The target is a type 1 fimbrial protein from Enterobacterales.

Target sequence: MLKRIFLLNMLLSVLAFSSGQEVHAADVNISGKVIAAACTVSPILIAGQEVSLGNMGRSLFQNANDTGTWISFSLDLTNCPAGTTKSTVTFNGTPDSTDNTLFANTEPAGSAASHMAKDADRSVVLSNNSTMTVNVDAGTVTFPLAARLYTPLGAAEPGQVSSSVLVNFTYQ

Starting minibinder sequence: MTDLQKEANKIIIELVKKNPETVGLIFFTALILPDNPTEEEIAELDRKRKERVEATRRKLREAREEVARQ

Predicted complex (target, then binder):
């Protein structure tokens, strides 16, 4: 009698332990295929591409939301592999403390910030964590961009303005 | 070095560590001129701009070299 009760309790323990091993497959839907091979990032971008927004008198920046002129520029990729059809750029920089859609000036005493947009539609702001996707054409990619000085508070002081924006490229 | 410069440098280092061959840098520059600037004032501001550009490029190069040693 005691022997049968011990065997039943061991059998129940084995069954309870076995039921605890049920693996719920995570519903992982990997919809992406193999990541496309990289294009060559231009040497100028690798080294640090300077984009001059101009030398402008402080009188242009007296009022809130005053701006400089738009300056067009591009980011260029070359030698795109045959299987690579698109590239996406991701922008990373320090947001301006007054307007987080702008890139902060890192020079002392500077109140102006850098405003970046798509060149084809300058109402489309490109800020920290923004992305832009462009098709490969004849083994190259060109990201057409524009930028300007922007003074959210106006009353800009004379001096240097600088903003750094890192760009990271991914491929489809 | 300002707090903003320290934050910008941290971002440069972090992204280069993740993406050493696919990361580039845009460096926006400008001068806001005083009223009635002299040619000497403009030239000095432009000299300082060029020095900042080269200092930024050096920091980026140093960050890439640091990643390559790891």
């Amino acid at each position: 009698m005691l022997k049968r009760i011990f065997l039943l309790n061991m059998l129940l323990s084995v069954l309870a332990f076995s039921s605890g091993q049920e693996v719920h497959a995570a519903d992982v839907n990997i919809s992406g295929k193999v990541i496309a091979a990289a294009c060559t990032v231009s040497p100028i971008l690798i080294a640090g591409q300077e984009v001059s927004l101009g030398n402008m008198g402080r009188s242009l920046f007296q009022n809130a939301n005053d701006t400089g002129t738009w300056i067009s520029f591009s980011l260029d990729l070359t030698n795109c592999p045959a299987g690579t059809t698109k590239s996406t750029v991701t922008f990373n920089g320090t947001p301006d403390s007054t307007d987080n859609t702008l890139f902060a000036n890192t020079e002392p005493a500077g109140s102006a910030a850098s405003h970046m947009a798509k060149d084809a539609d300058r109402s489309v702001v490109l800020s920290n964590n923004s992305t832009m996707t462009v098709n490969v054409d004849a083994g190259t990619v060109t990201f057409p961009l524009a930028a300007r000085l922007y003074t959210p508070l106006g009353a800009a002081e004379p001096g240097q303005v600088s903003s750094s924006v890192l760009v990271n490229f991914t491929y489809q | 070095m300002t707090d903003l410069q320290k934050e910008a440098n941290k971002i440069i280092i972090e992204l280069v560590k993740k993406n050493p061959e696919t990361v580039g840098l845009i460096f926006f520059t400008a001068l806001i001129l005083p009223d009635n600037p002299t040619e000497e004032e403009i030239a000095e501001l432009d000299r300082k701009r060029k020095e900042r550009v080269e200092a930024t490029r050096r920091k980026l190069r140093e960050a890439r070299e640091e990643v390559a040693r790891q």

All structures and outcomes here are a model's predictions, plausible but not verified by experiment.

## Mutant 1: A30→I

A30, in the binder's strand, lies against target L53 and L149 and shares a backbone hydrogen bond with V161. Next to the baseline (the best design so far, here the starting sequence), the A30→I mutant is predicted to bind equally well, so alanine stays. Isoleucine keeps these contacts and also packs against target V161, suggesting that the site has spare room but little need to be filled.

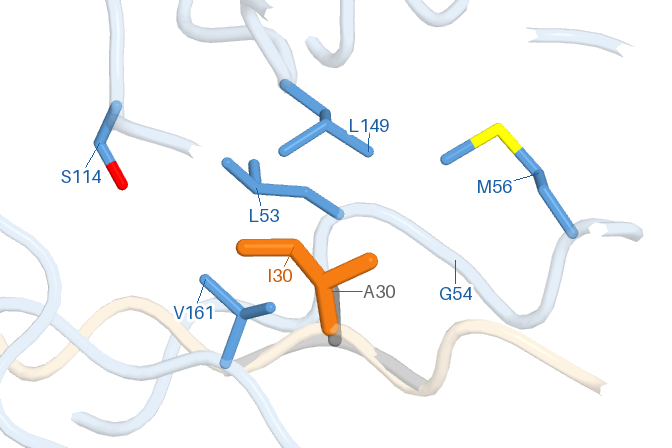
A30→I near target L53, L149 and V161, with the old side chain gray, the new one orange and target residues blue. Dashes in these pictures mark polar contacts in a single prediction; some don't hold up in repeat predictions, and the text doesn't count them.

## Mutant 2: D35→W

Binder D35, in the loop after the strand, rests against target R58. In the model, D35→W seems to hurt binding, and it is discarded. Tryptophan only grazes target G57, and binder Q5 loses its hold on target T106. An acidic side chain probably suits the positive arginine better than a bulky ring does.

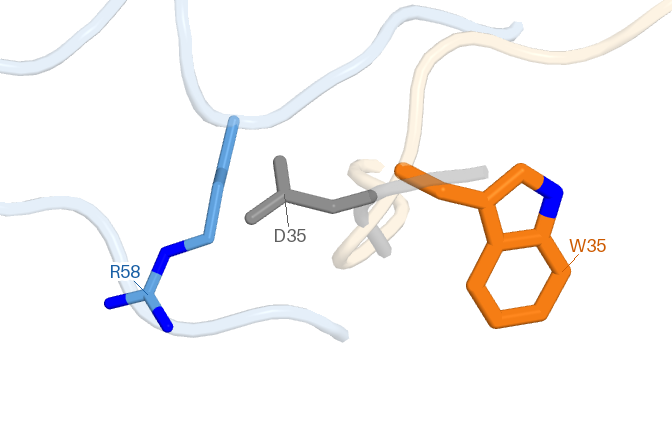
D35→W beside target R58.

## Mutant 3: F27→I

Binder strand residue F27 touches target S162 and S164, while its backbone pairs with Q49 and V51. Introducing F27→I is predicted to strengthen binding, and this mutant becomes the baseline. Isoleucine preserves the pairing and contacts target G48 instead of the serines. Binder I26, A30 and L60 gain packing against target V165, V161 and A47, respectively. Beta-branched residues favor strands, which may help the whole segment settle.

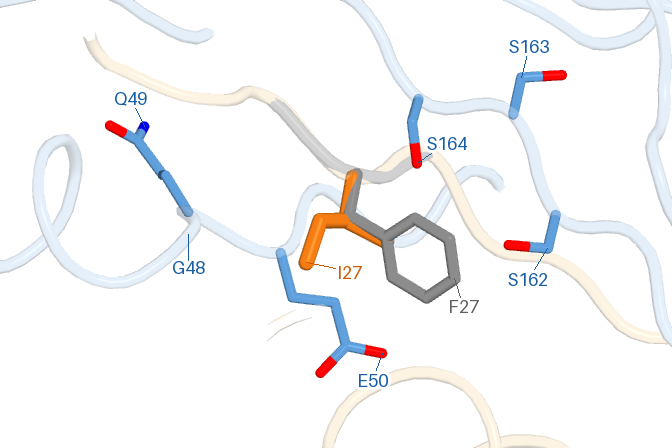
F27→I among target G48, Q49, S162 and S164.

## Mutant 4: F28→G

The binder's strand places F28 in a largely hydrophobic pocket that includes target V51, L53, F73, M116 and V165. Computationally, F28→G binds comparably to the baseline, which is retained. Glycine keeps only the backbone hydrogen bond to target S163. The contacts do not explain why losing so much packing is tolerated.

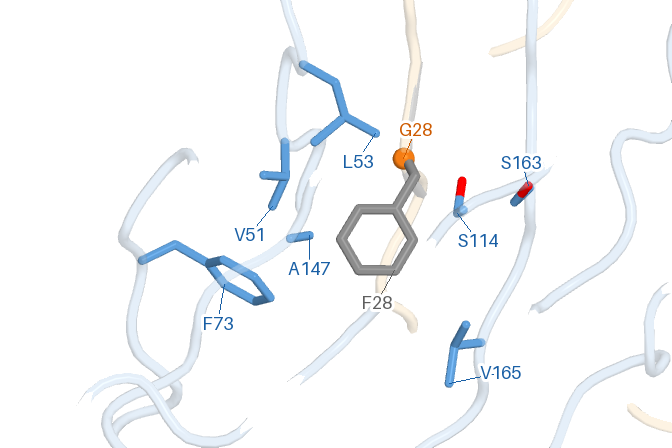
F28→G among target V51, L53, F73 and V165.

## Mutant 5: R57→P

R57, in the binder's second helix, donates a hydrogen bond to the backbone of target G48. Under R57→P, predicted binding is far worse, so arginine stays. Proline touches target A47 but loses that bond, and binder L4 and Q5 lose contact with target T106. Lacking a backbone amide hydrogen, proline probably distorts the helix as well.

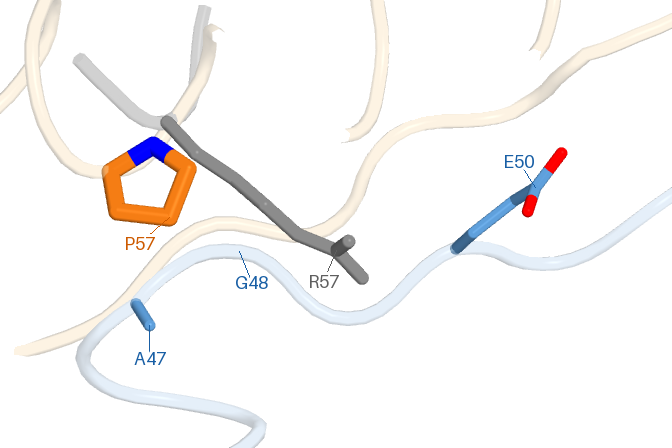
R57→P near target A47, G48 and E50.

## Mutant 6: I12→V

I12, in the binder's first helix, contacts target L166. Set against the baseline, the I12→V mutant is an equivalent binder in the model and is not adopted. Valine still reaches L166, so isoleucine's extra carbon appears dispensable.

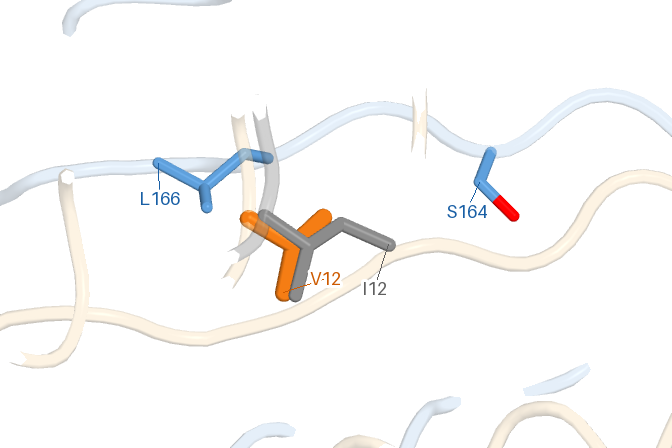
I12→V near target S164 and L166.

## Mutant 7: I12→F

I12→F enlarges the same binder side chain beside target L166. This mutant is expected to bind as well as the baseline, and isoleucine remains. Phenylalanine also meets L166, suggesting that hydrophobic residues of several sizes serve here.

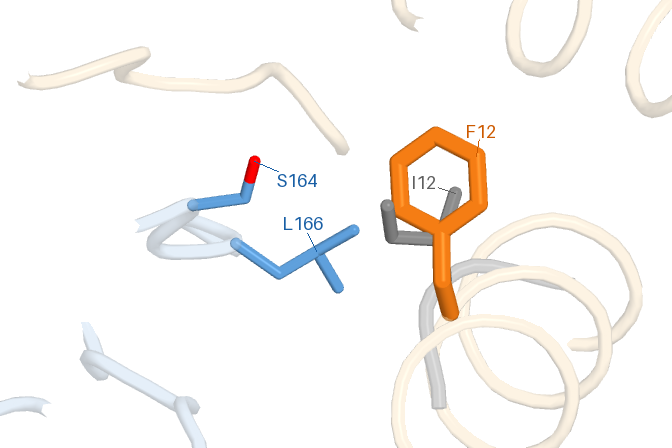
I12→F near target S164 and L166.

## Mutant 8: A8→L

A8, in the binder's first helix, lightly brushes target T94 and T106. A8→L seems neutral for predicted binding and is left out. Leucine reaches target S164, while binder I11 gains contact with target L166 and binder V23 loses it. Such gains and losses may cancel.

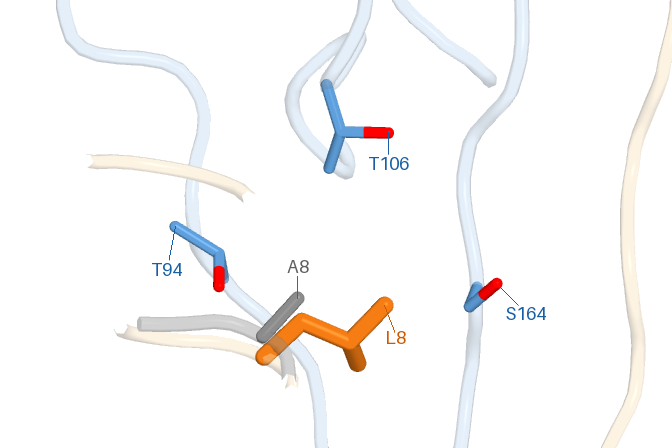
A8→L near target T94, T106 and S164.

## Mutant 9: L31→N

Binder strand residue L31 lies against target N55 and Q160, with backbone bonds to G54 and M56. Introducing L31→N is predicted to leave binding intact, and the baseline stands. Asparagine retains the backbone bonds and adds a hydrogen bond to N55, perhaps offsetting the lost Q160 contact.

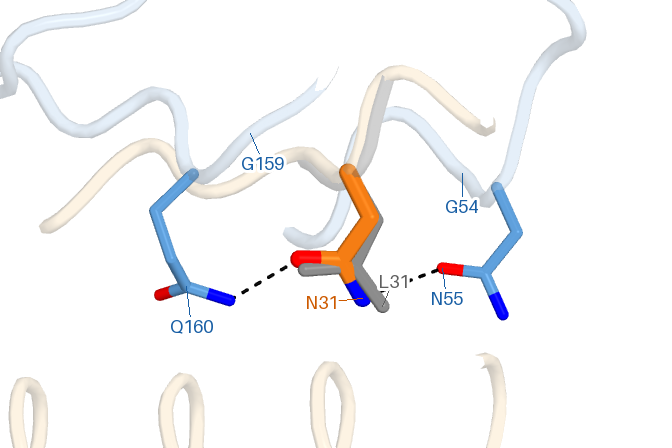
L31→N near target G54, N55 and Q160.

## Mutant 10: L25→W, T29→Y and K48→H

In the binder's strand, L25 touches target L166 and T29 hydrogen-bonds to target E50. K48, in its second helix, skims target Q160. With L25→W, T29→Y and K48→H together, computed binding falls far below the baseline, and none is kept.

Binder W25 and H48 make much the same contacts as their predecessors. Y29 spreads over target E50, V51 and S52 but loses the hydrogen bond to E50, and the binder's first helix loses contacts with target T106. Two large rings may crowd the strand, although no single edit can be blamed.

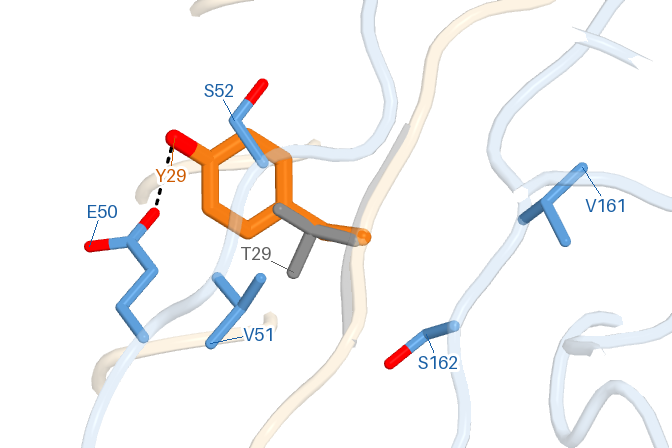
T29→Y near target E50, V51 and S52.

## Mutant 11: V23→L

V23 begins the binder's strand and touches target L166 and N168. Under V23→L, predicted binding is better, and the edit joins F27→I in the baseline. Leucine contacts only L166, and binder T22 loses its hydrogen bonds to target N168 and F169. However, binder I11 now meets target G93, T94 and L166, so the benefit may come from reseating the first helix.

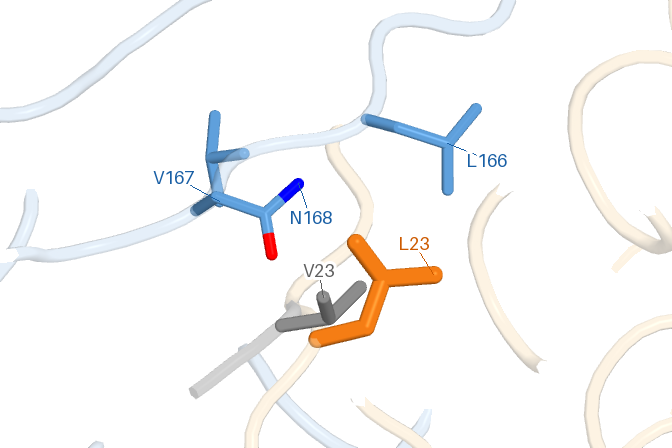
V23→L near target L166, V167 and N168.

## Mutant 12: I32→Y

Binder I32, late in the strand, nestles among target R58, L149, A156, P158 and V161. Set against the baseline, I32→Y is a weaker binder in the model and is dropped. Tyrosine reaches new target residues, including M56 and F61, but leaves L149, A156 and V161. Its long, polar-tipped side chain probably fits this hydrophobic recess poorly.

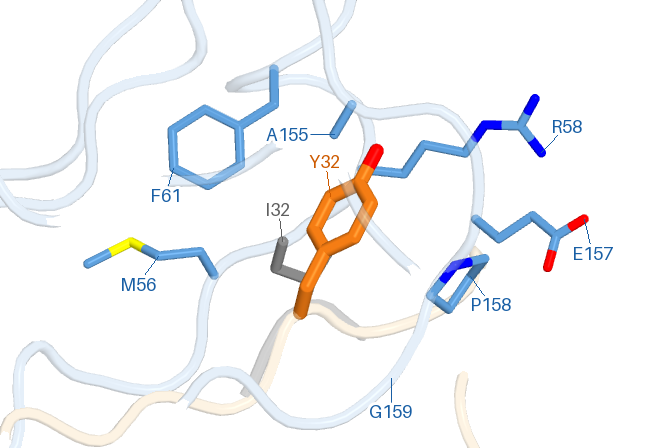
I32→Y among target M56, R58, F61 and P158.

## Mutant 13: I11→F

I11, in the binder's first helix, sits against target G93, T94 and L166. Next to the baseline, the I11→F mutant is predicted to bind worse, so isoleucine stays. Phenylalanine keeps G93 and L166 but trades T94 for N92 on the target. A rigid ring may match this surface less well than a compact, branched chain.

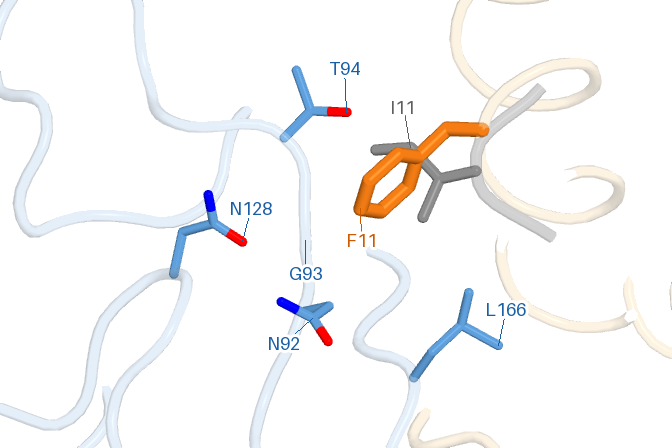
I11→F near target N92, G93, T94 and L166.

## Mutant 14: E7→Q

E7, also in the binder's first helix, makes only marginal contact with target T94. E7→Q appears neutral for modelled binding and is not carried forward. Glutamine packs against T94, but neither this contact nor removing the charge seems to matter much.

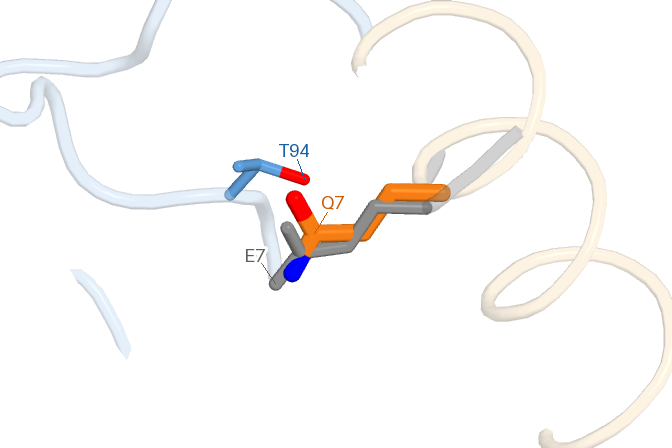
E7→Q beside target T94.

## Mutant 15: L15→G, L23→V and E54→A

L15, in the binder's first helix, touches target N92 and L166. Binder strand residue L23 also touches L166, while E54 in the second helix has no lasting target contact. Computationally, the binder carrying L15→G, L23→V and E54→A binds more favorably than the baseline and replaces it.

Glycine scarcely reaches target L166, and binder I11 and I12 lose contact with it, while I11 gains target N92. The restored V23 touches target N168 again, and binder T22 recovers its hydrogen bond there. Because leucine was preferred at position 23 earlier, the best choice may depend on neighbors such as residue 15. The three contributions cannot be separated.

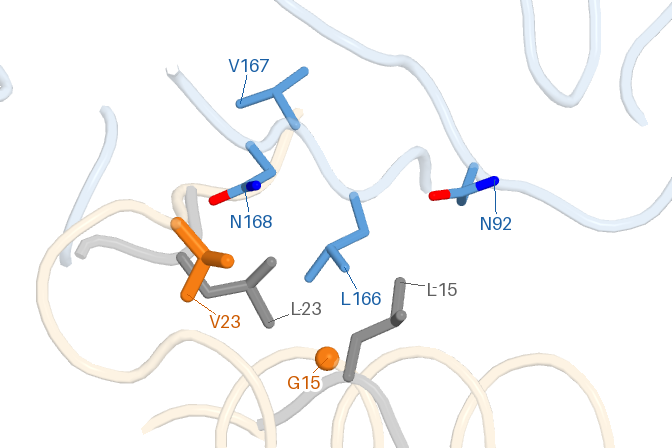
L23→V and L15→G near target N92, L166 and N168.

## Mutant 16: E7→T

In this baseline, binder E7 rests against target T94. Under E7→T, predicted binding is essentially unaffected, and glutamate stays. Threonine makes the same contact, again suggesting that charge matters little here.

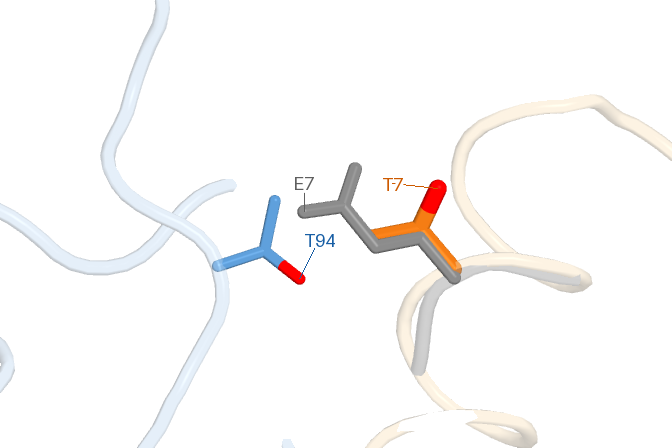
E7→T beside target T94.

## Mutant 17: D35→E

Binder loop residue D35 still contacts target R58. The D35→E mutant is predicted to be equivalent to the baseline, which is retained. Glutamate keeps the contact and forms a salt bridge with R58, whose benefit may be offset by the cost of desolvating and ordering a longer side chain.

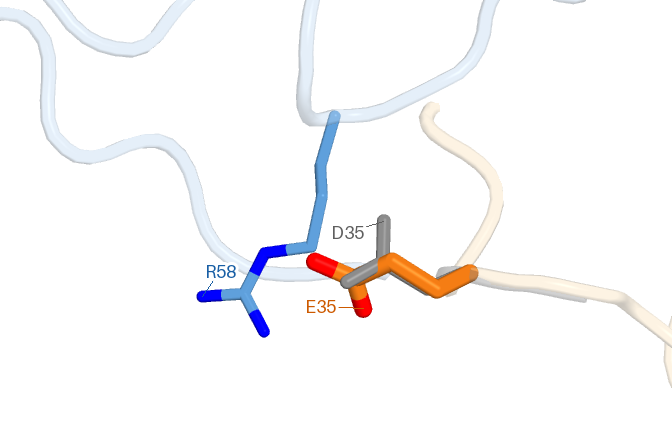
D35→E beside target R58.

## What the target wants

The best design is mutant 15, predicted to bind far better than the start. It differs by L15→G, F27→I and E54→A, position 23 having returned to valine.

Final sequence: MTDLQKEANKIIIEGVKKNPETVGLIIFTALILPDNPTEEEIAELDRKRKERVAATRRKLREAREEVARQ

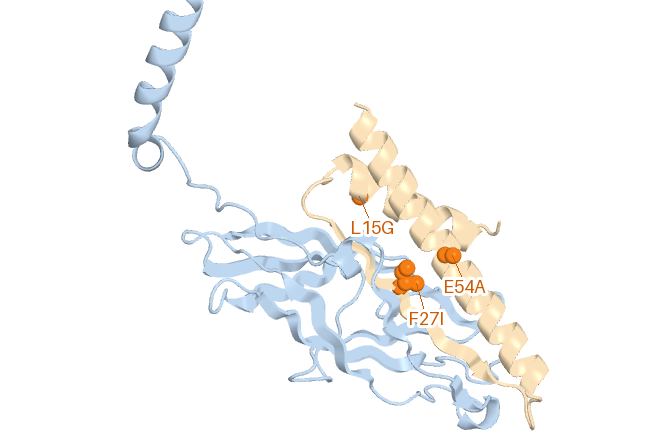
The final complex, with the target pale blue, the binder pale orange and side chains that differ from the start as orange spheres.

The predictions favor a binder strand, residues 23 to 33, whose backbone pairs with the target on both sides. Hydrophobic I26, F28, A30 and I32 face into the resulting groove, although glycine is tolerated at 28 and isoleucine at 30. Isoleucine is preferred to the aromatic alternatives tested at binder positions 27 and 32, and at 11 in the first helix. Position 23 suits valine or leucine depending on context, and an acidic residue suits position 35 beside target R58. Binder positions 7, 8, 12 and 31 accept the alternatives tried.

The predictions disfavor tryptophan at 35, proline in place of the helical R57, and the combination of aromatics at 25 and 29 with histidine at 48. Overall, they favor intact strand pairing, unbroken helices and compact side chains over added bulk.